Nanobody designs against ribosomal protein bL21

The target was large ribosomal subunit protein bL21 from the Microgenomates group: MKYAIIRVKGQQFKVSENDEIEVNNVAQESLKNLEPEVLFYADGEQVKIGNPTLSEVKVDLKFIKNFSDKKITIRKFKAKVGYRRKRGYRPQKTLLRVEKISVS

The starting binder was a nanobody, numbered sequentially along the chain: EVQLVESGGGLVQPGGSLRLSCVGSGRFFEAILVGWYRQAPGQEPEFLARILEGVYIYYADSVKGRFTISRDLAKSTVYLQMDYLKPEDTAVYYCNAWTFEEGKQAWGQGTQVTVSS

Folding the sequences together gives this model.
Amino acid sequence: MKYAIIRVKGQQFKVSENDEIEVNNVAQESLKNLEPEVLFYADGEQVKIGNPTLSEVKVDLKFIKNFSDKKITIRKFKAKVGYRRKRGYRPQKTLLRVEKISVS
Amino acid sequence: EVQLVESGGGLVQPGGSLRLSCVGSGRFFEAILVGWYRQAPGQEPEFLARILEGVYIYYADSVKGRFTISRDLAKSTVYLQMDYLKPEDTAVYYCNAWTFEEGKQAWGQGTQVTVSS
Repeated sequence: MKYAIIRVKGQQFKVSENDEIEVNNVAQESLKNLEPEVLFYADGEQVKIGNPTLSEVKVDLKFIKNFSDKKITIRKFKAKVGYRRKRGYRPQKTLLRVEKISVS
Repeated sequence: EVQLVESGGGLVQPGGSLRLSCVGSGRFFEAILVGWYRQAPGQEPEFLARILEGVYIYYADSVKGRFTISRDLAKSTVYLQMDYLKPEDTAVYYCNAWTFEEGKQAWGQGTQVTVSS
């Protein structure tokens, strides 16, 4: 029942230890700045709420890999009139593992 | 954006009861945490009660046994039943909620409860 809610690169995730999360790919220099903001912590009935963040809760993230996501076919997003092209788009992603959630 | 509106405050005699309501808008039905606080003039806000994940209820010692928190998801409402009220319970009462989408607490405007002869 231990989990945290974190923000990484503007995205929010509900995570427990050993969870994997996929974030938008980051430039190599930005990999050093993948420090999550911790917004909320729960461990059974114990709750810590950020205002807006929690400094006493640390979430350790481990880089696993960069990868290309599944292709997205755009033709289904457009009205049929005048737009019958098929387009491929492959979002770049970074996979991270939640190694540890600790309270100091 | 979640918006919360408290109601049900007022003047009550010692030993009396009141039921506060907090109606939420937006994604309030998805709130991970909902709760009640109060603040008397010149004092820091005091935690009273909360529901975590719709099931885990916790009360502050100062109100345990006298106050009951509950929730009606169909009405997007959280209640605080307050029994055996004392003059020391005089305060502005606030509900709050924490939702995943907002990533922060949302607060109501407060409702005044006055316990006096």

All structures and binding effects reported here were computed, and none were measured.

Mutant 1. With the binder's Phe100 to His, in CDR3, predicted binding was far poorer than at the start. Phe100 had lain against target Ile5, Gln12 and Phe13, with a backbone hydrogen bond to Gln12. The mutant had no reliable placement, suggesting that a smaller, more polar ring suited this partly hydrophobic patch poorly.

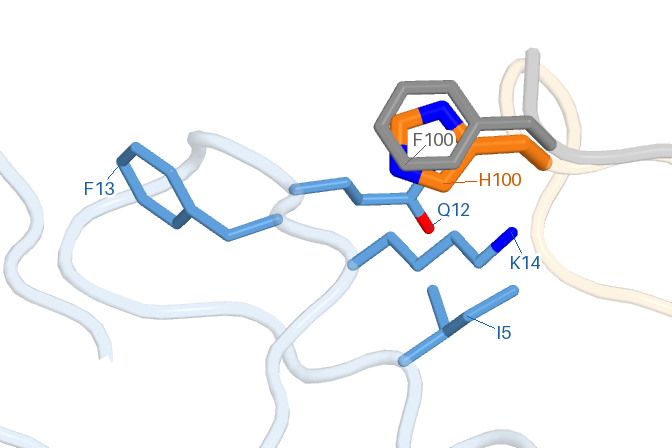
Phe100 to His near target Ile5, Gln12 and Phe13, with the old side chain gray, the new one orange and target residues blue. Dashes in these pictures mark polar contacts in a single prediction; some don't hold up in repeat predictions, and the text doesn't count them.

Mutant 2. Glu53 to Asp in CDR2, with Glu102 to Asp in CDR3, gave a plain gain in predicted affinity. Asp53 kept the contact and hydrogen bond with target Tyr3 but lost the salt bridge to Lys14. Residue 102 withdrew from the fringe of target Arg7 and Gln12, while the binder's Leu52 reached target Ala42. Neither swap could be credited alone, and both were carried forward.

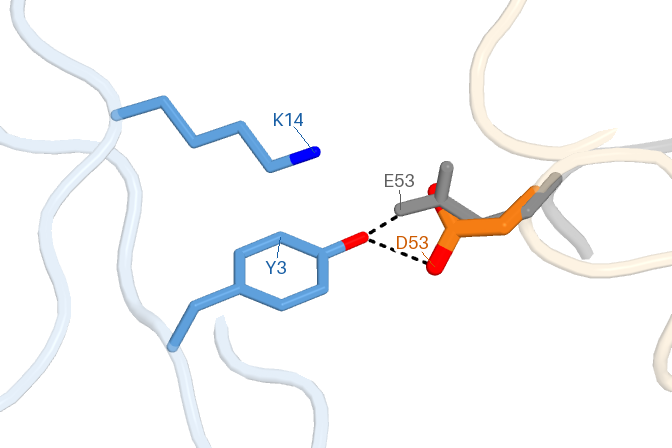
Glu53 to Asp beside target Tyr3 and Lys14.

Mutant 3. Given Ile32 to Val in CDR1, the binder was expected to bind about as well as the best design so far. Valine kept the contact with target Phe40 and added Ile5. Either branched hydrophobic residue seemed to fit, and the swap was not kept.

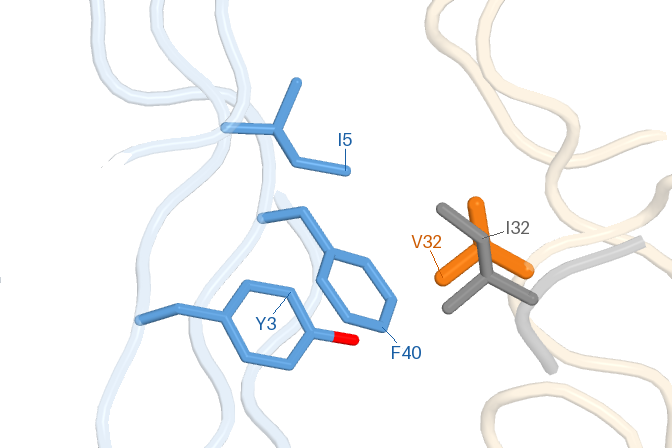
Ile32 to Val near target Tyr3, Ile5 and Phe40.

Mutant 4. Leu52 to Ile in CDR2 left the binder about equally potent in the prediction. The side chain still met target Val47 but traded Phe40 and Ala42 for Glu45. The binder's Tyr56 reached target Gly44, while its Arg50 lost a hydrogen bond to the backbone of target Glu45. These changes may have cancelled out, and Leu52 stayed.

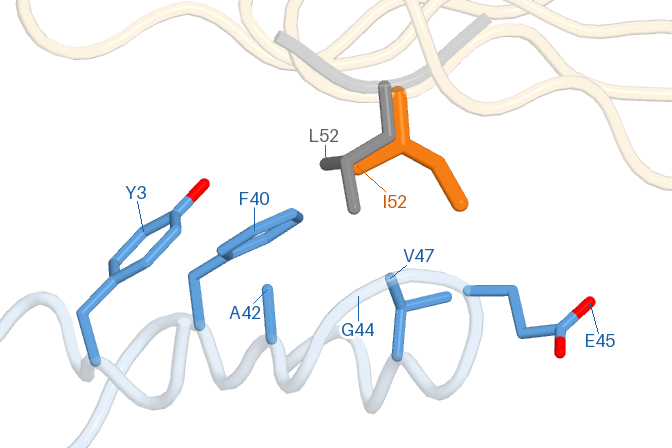
Leu52 to Ile among target Phe40, Ala42, Glu45 and Val47.

Mutant 5. For Glu30 to Asp, Ile32 to Val, Tyr58 to Phe and Trp98 to Phe together, the computed verdict was plainly favorable. In CDR1, residue 30 stayed clear of the target and Val32 again added target Ile5. In CDR2, Phe58 met target Glu45, where tyrosine had made no lasting contact, and Asp53 formed a salt bridge to target Lys14. In CDR3, Phe98 kept target Ile5, Leu39 and Phe40 and added Ile49. Broader hydrophobic contact may have helped, but no single swap could be credited. All four were carried forward.

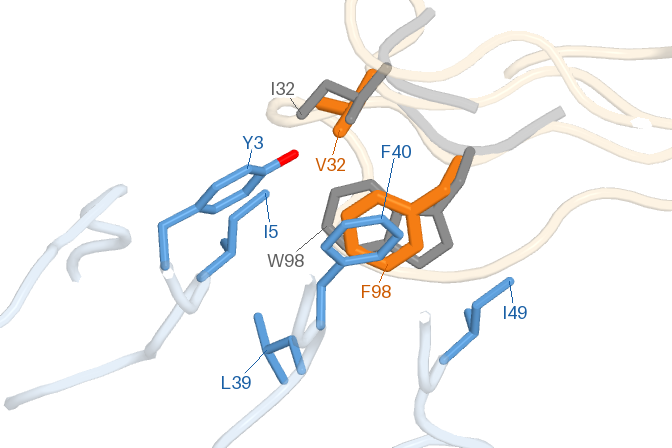
Trp98 to Phe and Ile32 to Val near target Ile5, Leu39, Phe40 and Ile49.

Mutant 6. Leu52 to Ile with Asp53 to Gly, both in CDR2, strongly disfavored predicted binding. The complex could not be placed reliably. Leu52 had touched target Phe40 and Val47, and glycine had no side chain to continue Asp53's bonds with target Tyr3 and Lys14. That loss was a plausible cause, though the swaps were not separated.

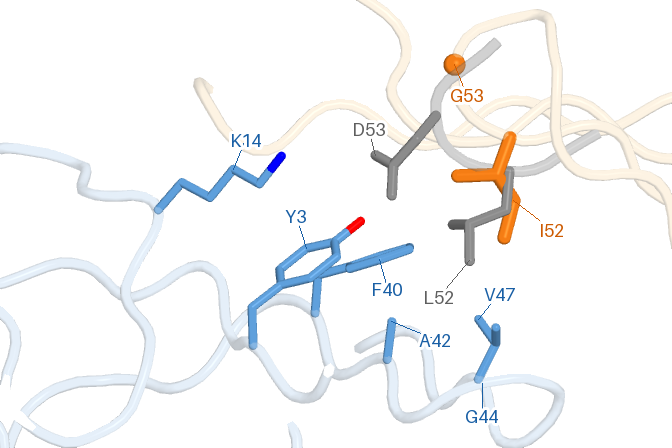
Leu52 to Ile and Asp53 to Gly, overlaid on the earlier complex near target Tyr3, Lys14, Phe40 and Val47.

Mutant 7. When Leu33 to Glu was made in CDR1, binding was predicted to be much poorer. Leucine had rested against target Phe40 and Ile49, and the mutant found no convincing position. Burying a charge beside these hydrophobic side chains was probably costly.

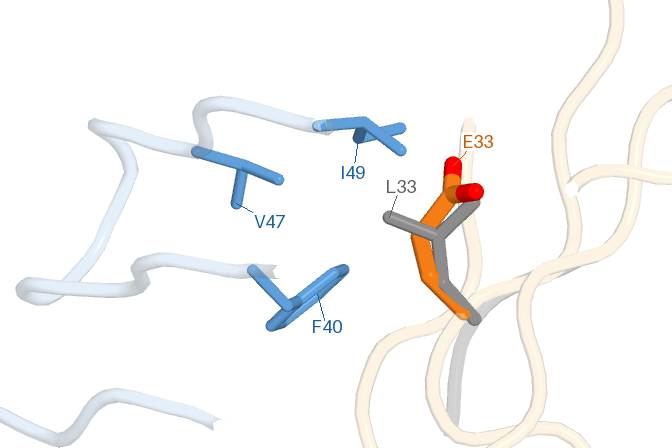
Leu33 to Glu, overlaid on the earlier complex near target Phe40, Val47 and Ile49.

Mutant 8. Phe100 to Gly brought a large loss in computed affinity. Residue 100 no longer held target Ile5, Gln12 or Phe13, and even its backbone hydrogen bond disappeared. The binder shifted, with Asp53 losing its packing against target Tyr3 and Phe98 leaving target Ile5. Together with the histidine result, this suggested that the phenyl ring anchored the wider interface.

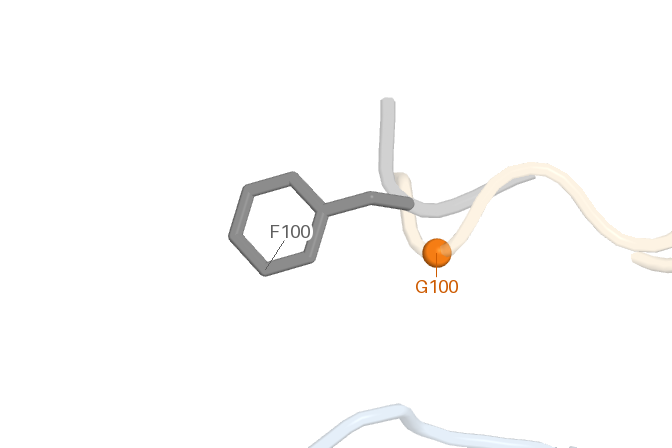
Phe100 to Gly, with the old binder overlaid on the new position and no target residue near enough to draw.

Mutant 9. Given Leu52 to Ile and Asp53 to Glu, the binder was expected to bind far worse. No dependable complex emerged to retain Leu52's contacts with target Phe40 and Val47 or Asp53's with Tyr3 and Lys14. Ile52 and Glu53 had each been accommodated in earlier designs, so the pairing or the changed surroundings may have mattered. The contacts did not settle this.

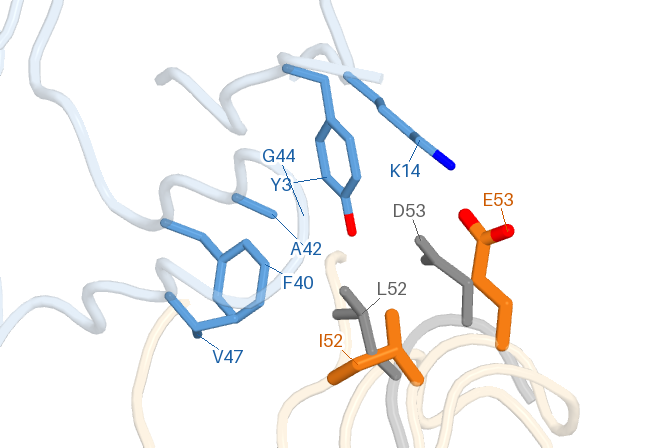
Leu52 to Ile and Asp53 to Glu, overlaid on the earlier complex near target Tyr3, Lys14, Phe40 and Val47.

Mutant 10. Arg50 to Gly with Leu52 to Gln, both in CDR2, rendered the binder much less potent in the prediction. Both old side chains had covered target Val47, and Leu52 also Phe40. Removing one and making the other polar probably stripped away that hydrophobic cover, and the binder's position became uncertain.

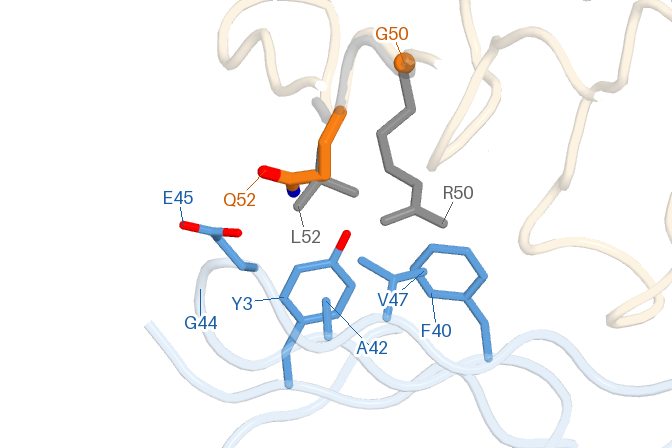
Arg50 to Gly and Leu52 to Gln, overlaid on the earlier complex near target Phe40 and Val47.

Mutant 11. For Gln105 to Tyr in CDR3, the computed verdict was strongly unfavorable. Tyrosine touched target Ile49 as glutamine had, and the binder's Tyr56 gained a contact with target Met1. The contacts did not explain the drop.

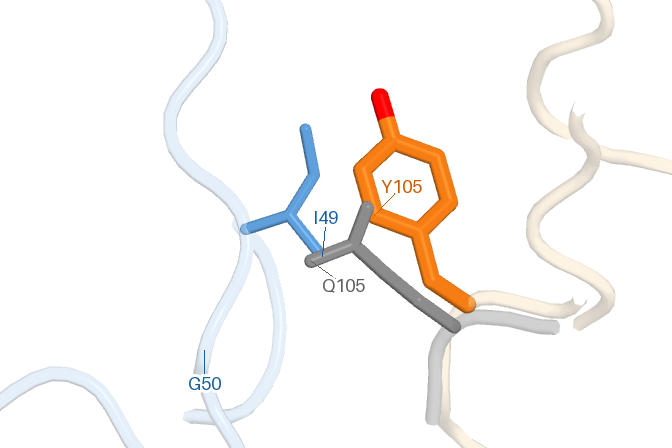
Gln105 to Tyr beside target Ile49 and Gly50.

Mutant 12. Leu33 to Ser in CDR1 plainly favored predicted binding. Serine kept target Phe40 but gave up Ile49, and the binder's Gln105 gained a hydrogen bond to the backbone of target Gly50. A small, neutral residue may have let the surfaces settle together without the burial cost suspected for glutamate. Ser33 joined the best design so far.

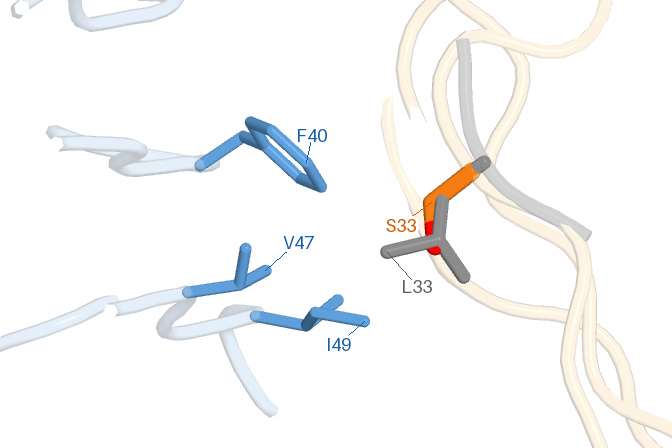
Leu33 to Ser near target Phe40, Val47 and Ile49.

Mutant 13. With Tyr59 to Asn in CDR2, binding was predicted to be comparable. Neither residue made lasting contact with the target, which probably explained the indifference. Tyr59 stayed.

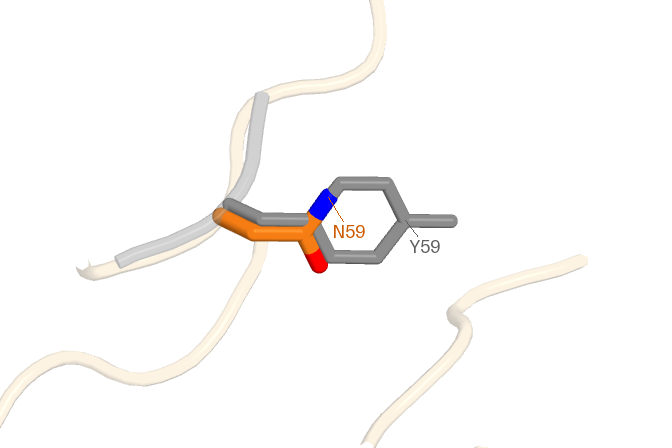
Tyr59 to Asn, with no target residue near enough to draw.

Mutant 14. Leu52 to Gly, Phe58 to Ile, Asn96 to His and Gly103 to Leu together gave a large loss in predicted affinity. No trustworthy complex was found. In CDR2, Leu52 had covered target Phe40, Ala42 and Val47, and Phe58 had met Gly44 and Glu45. In CDR3, Asn96 had only grazed target Ile49, and Gly103 had skimmed Arg7, Gln12 and Leu39. Lost packing in one loop or crowding in the other could have been responsible.

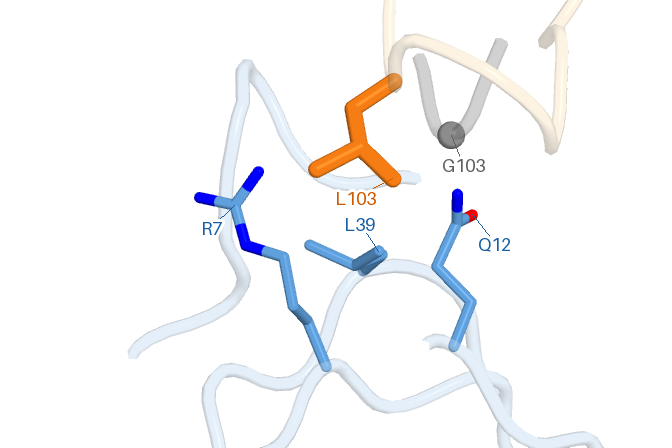
Gly103 to Leu near target Arg7, Gln12 and Leu39.

Mutant 15. Given Phe98 to Ile and Gly103 to Ser in CDR3, the binder was expected to bind far worse. Its placement became unreliable. Isoleucine may have been unable to span target Ile5, Leu39, Phe40 and Ile49 as the ring had. Serine may also have crowded target Arg7, Gln12 and Leu39 or restricted the loop.

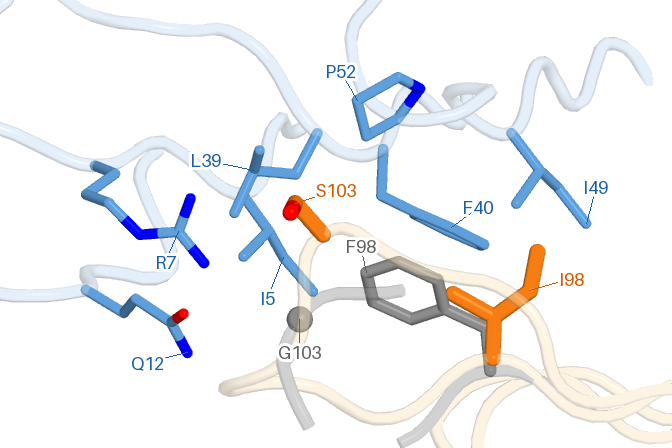
Phe98 to Ile and Gly103 to Ser, overlaid on the earlier complex near target Ile5, Arg7, Leu39, Phe40 and Ile49.

Mutant 16. Arg50 to Trp in CDR2 left the binder much less potent in the prediction. Arginine had leaned on target Val47, and the mutant had no credible placement. A broad, rigid ring perhaps could not fit where a slender, flexible chain had.

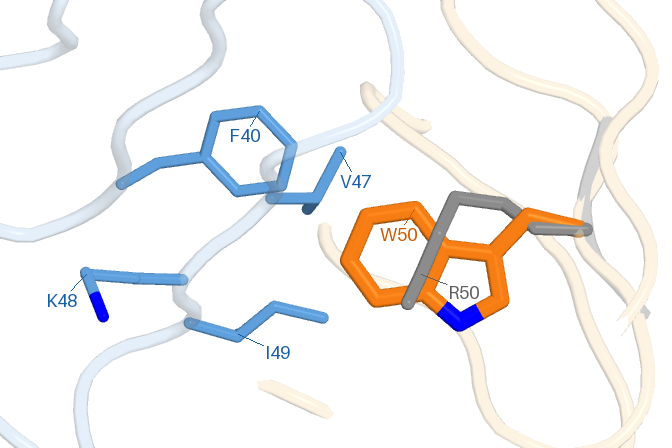
Arg50 to Trp, overlaid on the earlier complex near target Phe40, Val47, Lys48 and Ile49.

Mutant 17. For Tyr56 to Gln in CDR2, the computed verdict was neutral. Neither side chain engaged the target consistently, so little seemed to be at stake. The swap was not kept.

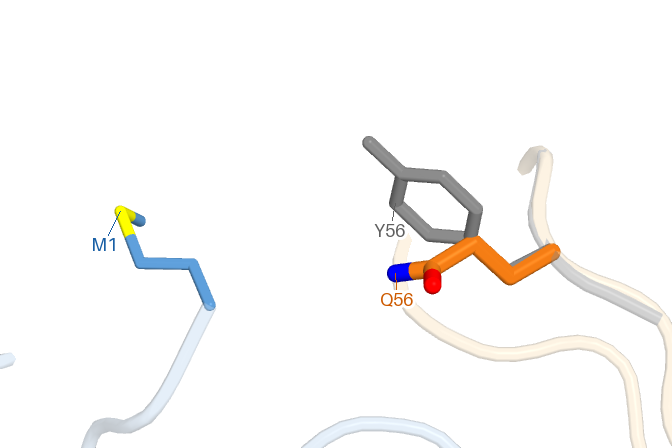
Tyr56 to Gln near target Met1.

Mutant 18. Phe98 to Trp with Gln105 to Glu, both in CDR3, strongly disfavored predicted binding. Tryptophan met the same target residues as phenylalanine, but the binder's Leu52 lost target Ala42. Glu105 still touched target Ile49 but lost the hydrogen bond to the Gly50 backbone, perhaps because a carboxylate cannot donate one as an amide can. Since Trp98 had served in earlier designs, Glu105 was the likelier cause, though it was not tried alone.

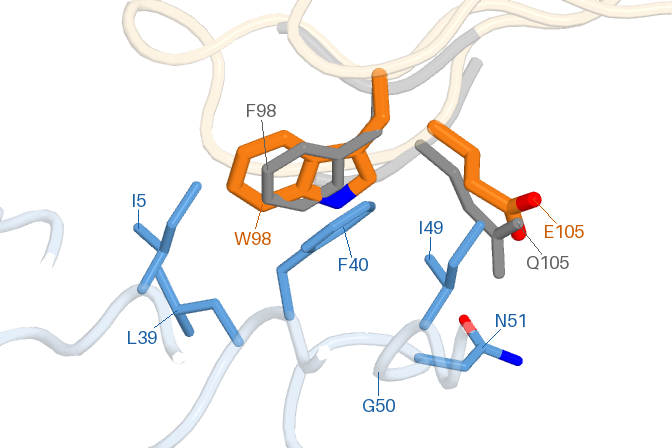
Phe98 to Trp and Gln105 to Glu near target Ile5, Leu39, Phe40, Ile49 and Gly50.

The best design overall was mutant 12, with a confidently modelled interface and far better predicted binding than the start. It carried Glu30 to Asp, Ile32 to Val, Leu33 to Ser, Glu53 to Asp, Tyr58 to Phe, Trp98 to Phe and Glu102 to Asp.

Final sequence: EVQLVESGGGLVQPGGSLRLSCVGSGRFFDAVSVGWYRQAPGQEPEFLARILDGVYIFYADSVKGRFTISRDLAKSTVYLQMDYLKPEDTAVYYCNAFTFEDGKQAWGQGTQVTVSS

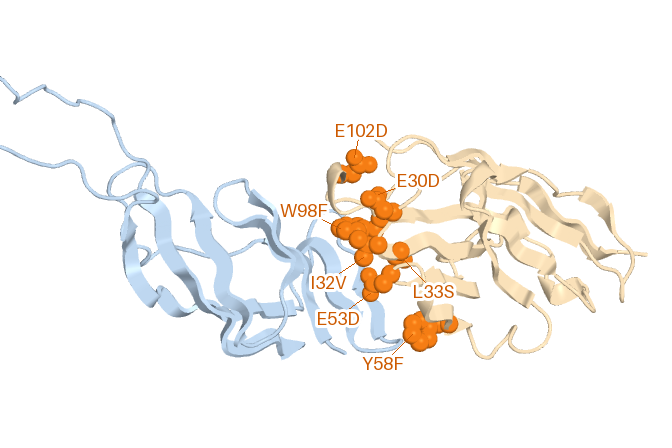
The whole final complex, with the target pale blue, the binder pale orange and side chains that differ from the start as orange spheres.

The predictions favored a binder that covered the target's hydrophobic strand residues Ile5, Leu39, Phe40, Val47 and Ile49. On the binder, this meant phenylalanine at 100, an aromatic ring at 98, branched hydrophobic residues at 32 and 52, and small, neutral serine at 33. Arg50 lay against target Val47, and Phe58 against the loop at target Gly44 and Glu45. Polar contacts completed the fit, from binder Asp53 to target Tyr3 and Lys14, from the Phe100 backbone to target Gln12, and from Gln105 to the target Gly50 backbone. Binder positions 56 and 59 tolerated the polar replacements tried.

The predictions argued against histidine or glycine at binder position 100, glutamate at 33, tryptophan at 50 and tyrosine at 105. Less certainly, since these swaps came in combinations, they also argued against removing the side chains at 50, 52 or 53, making 52 polar, pairing Ile52 with Glu53, losing the ring at 98, enlarging Gly103 or placing an acid at 105.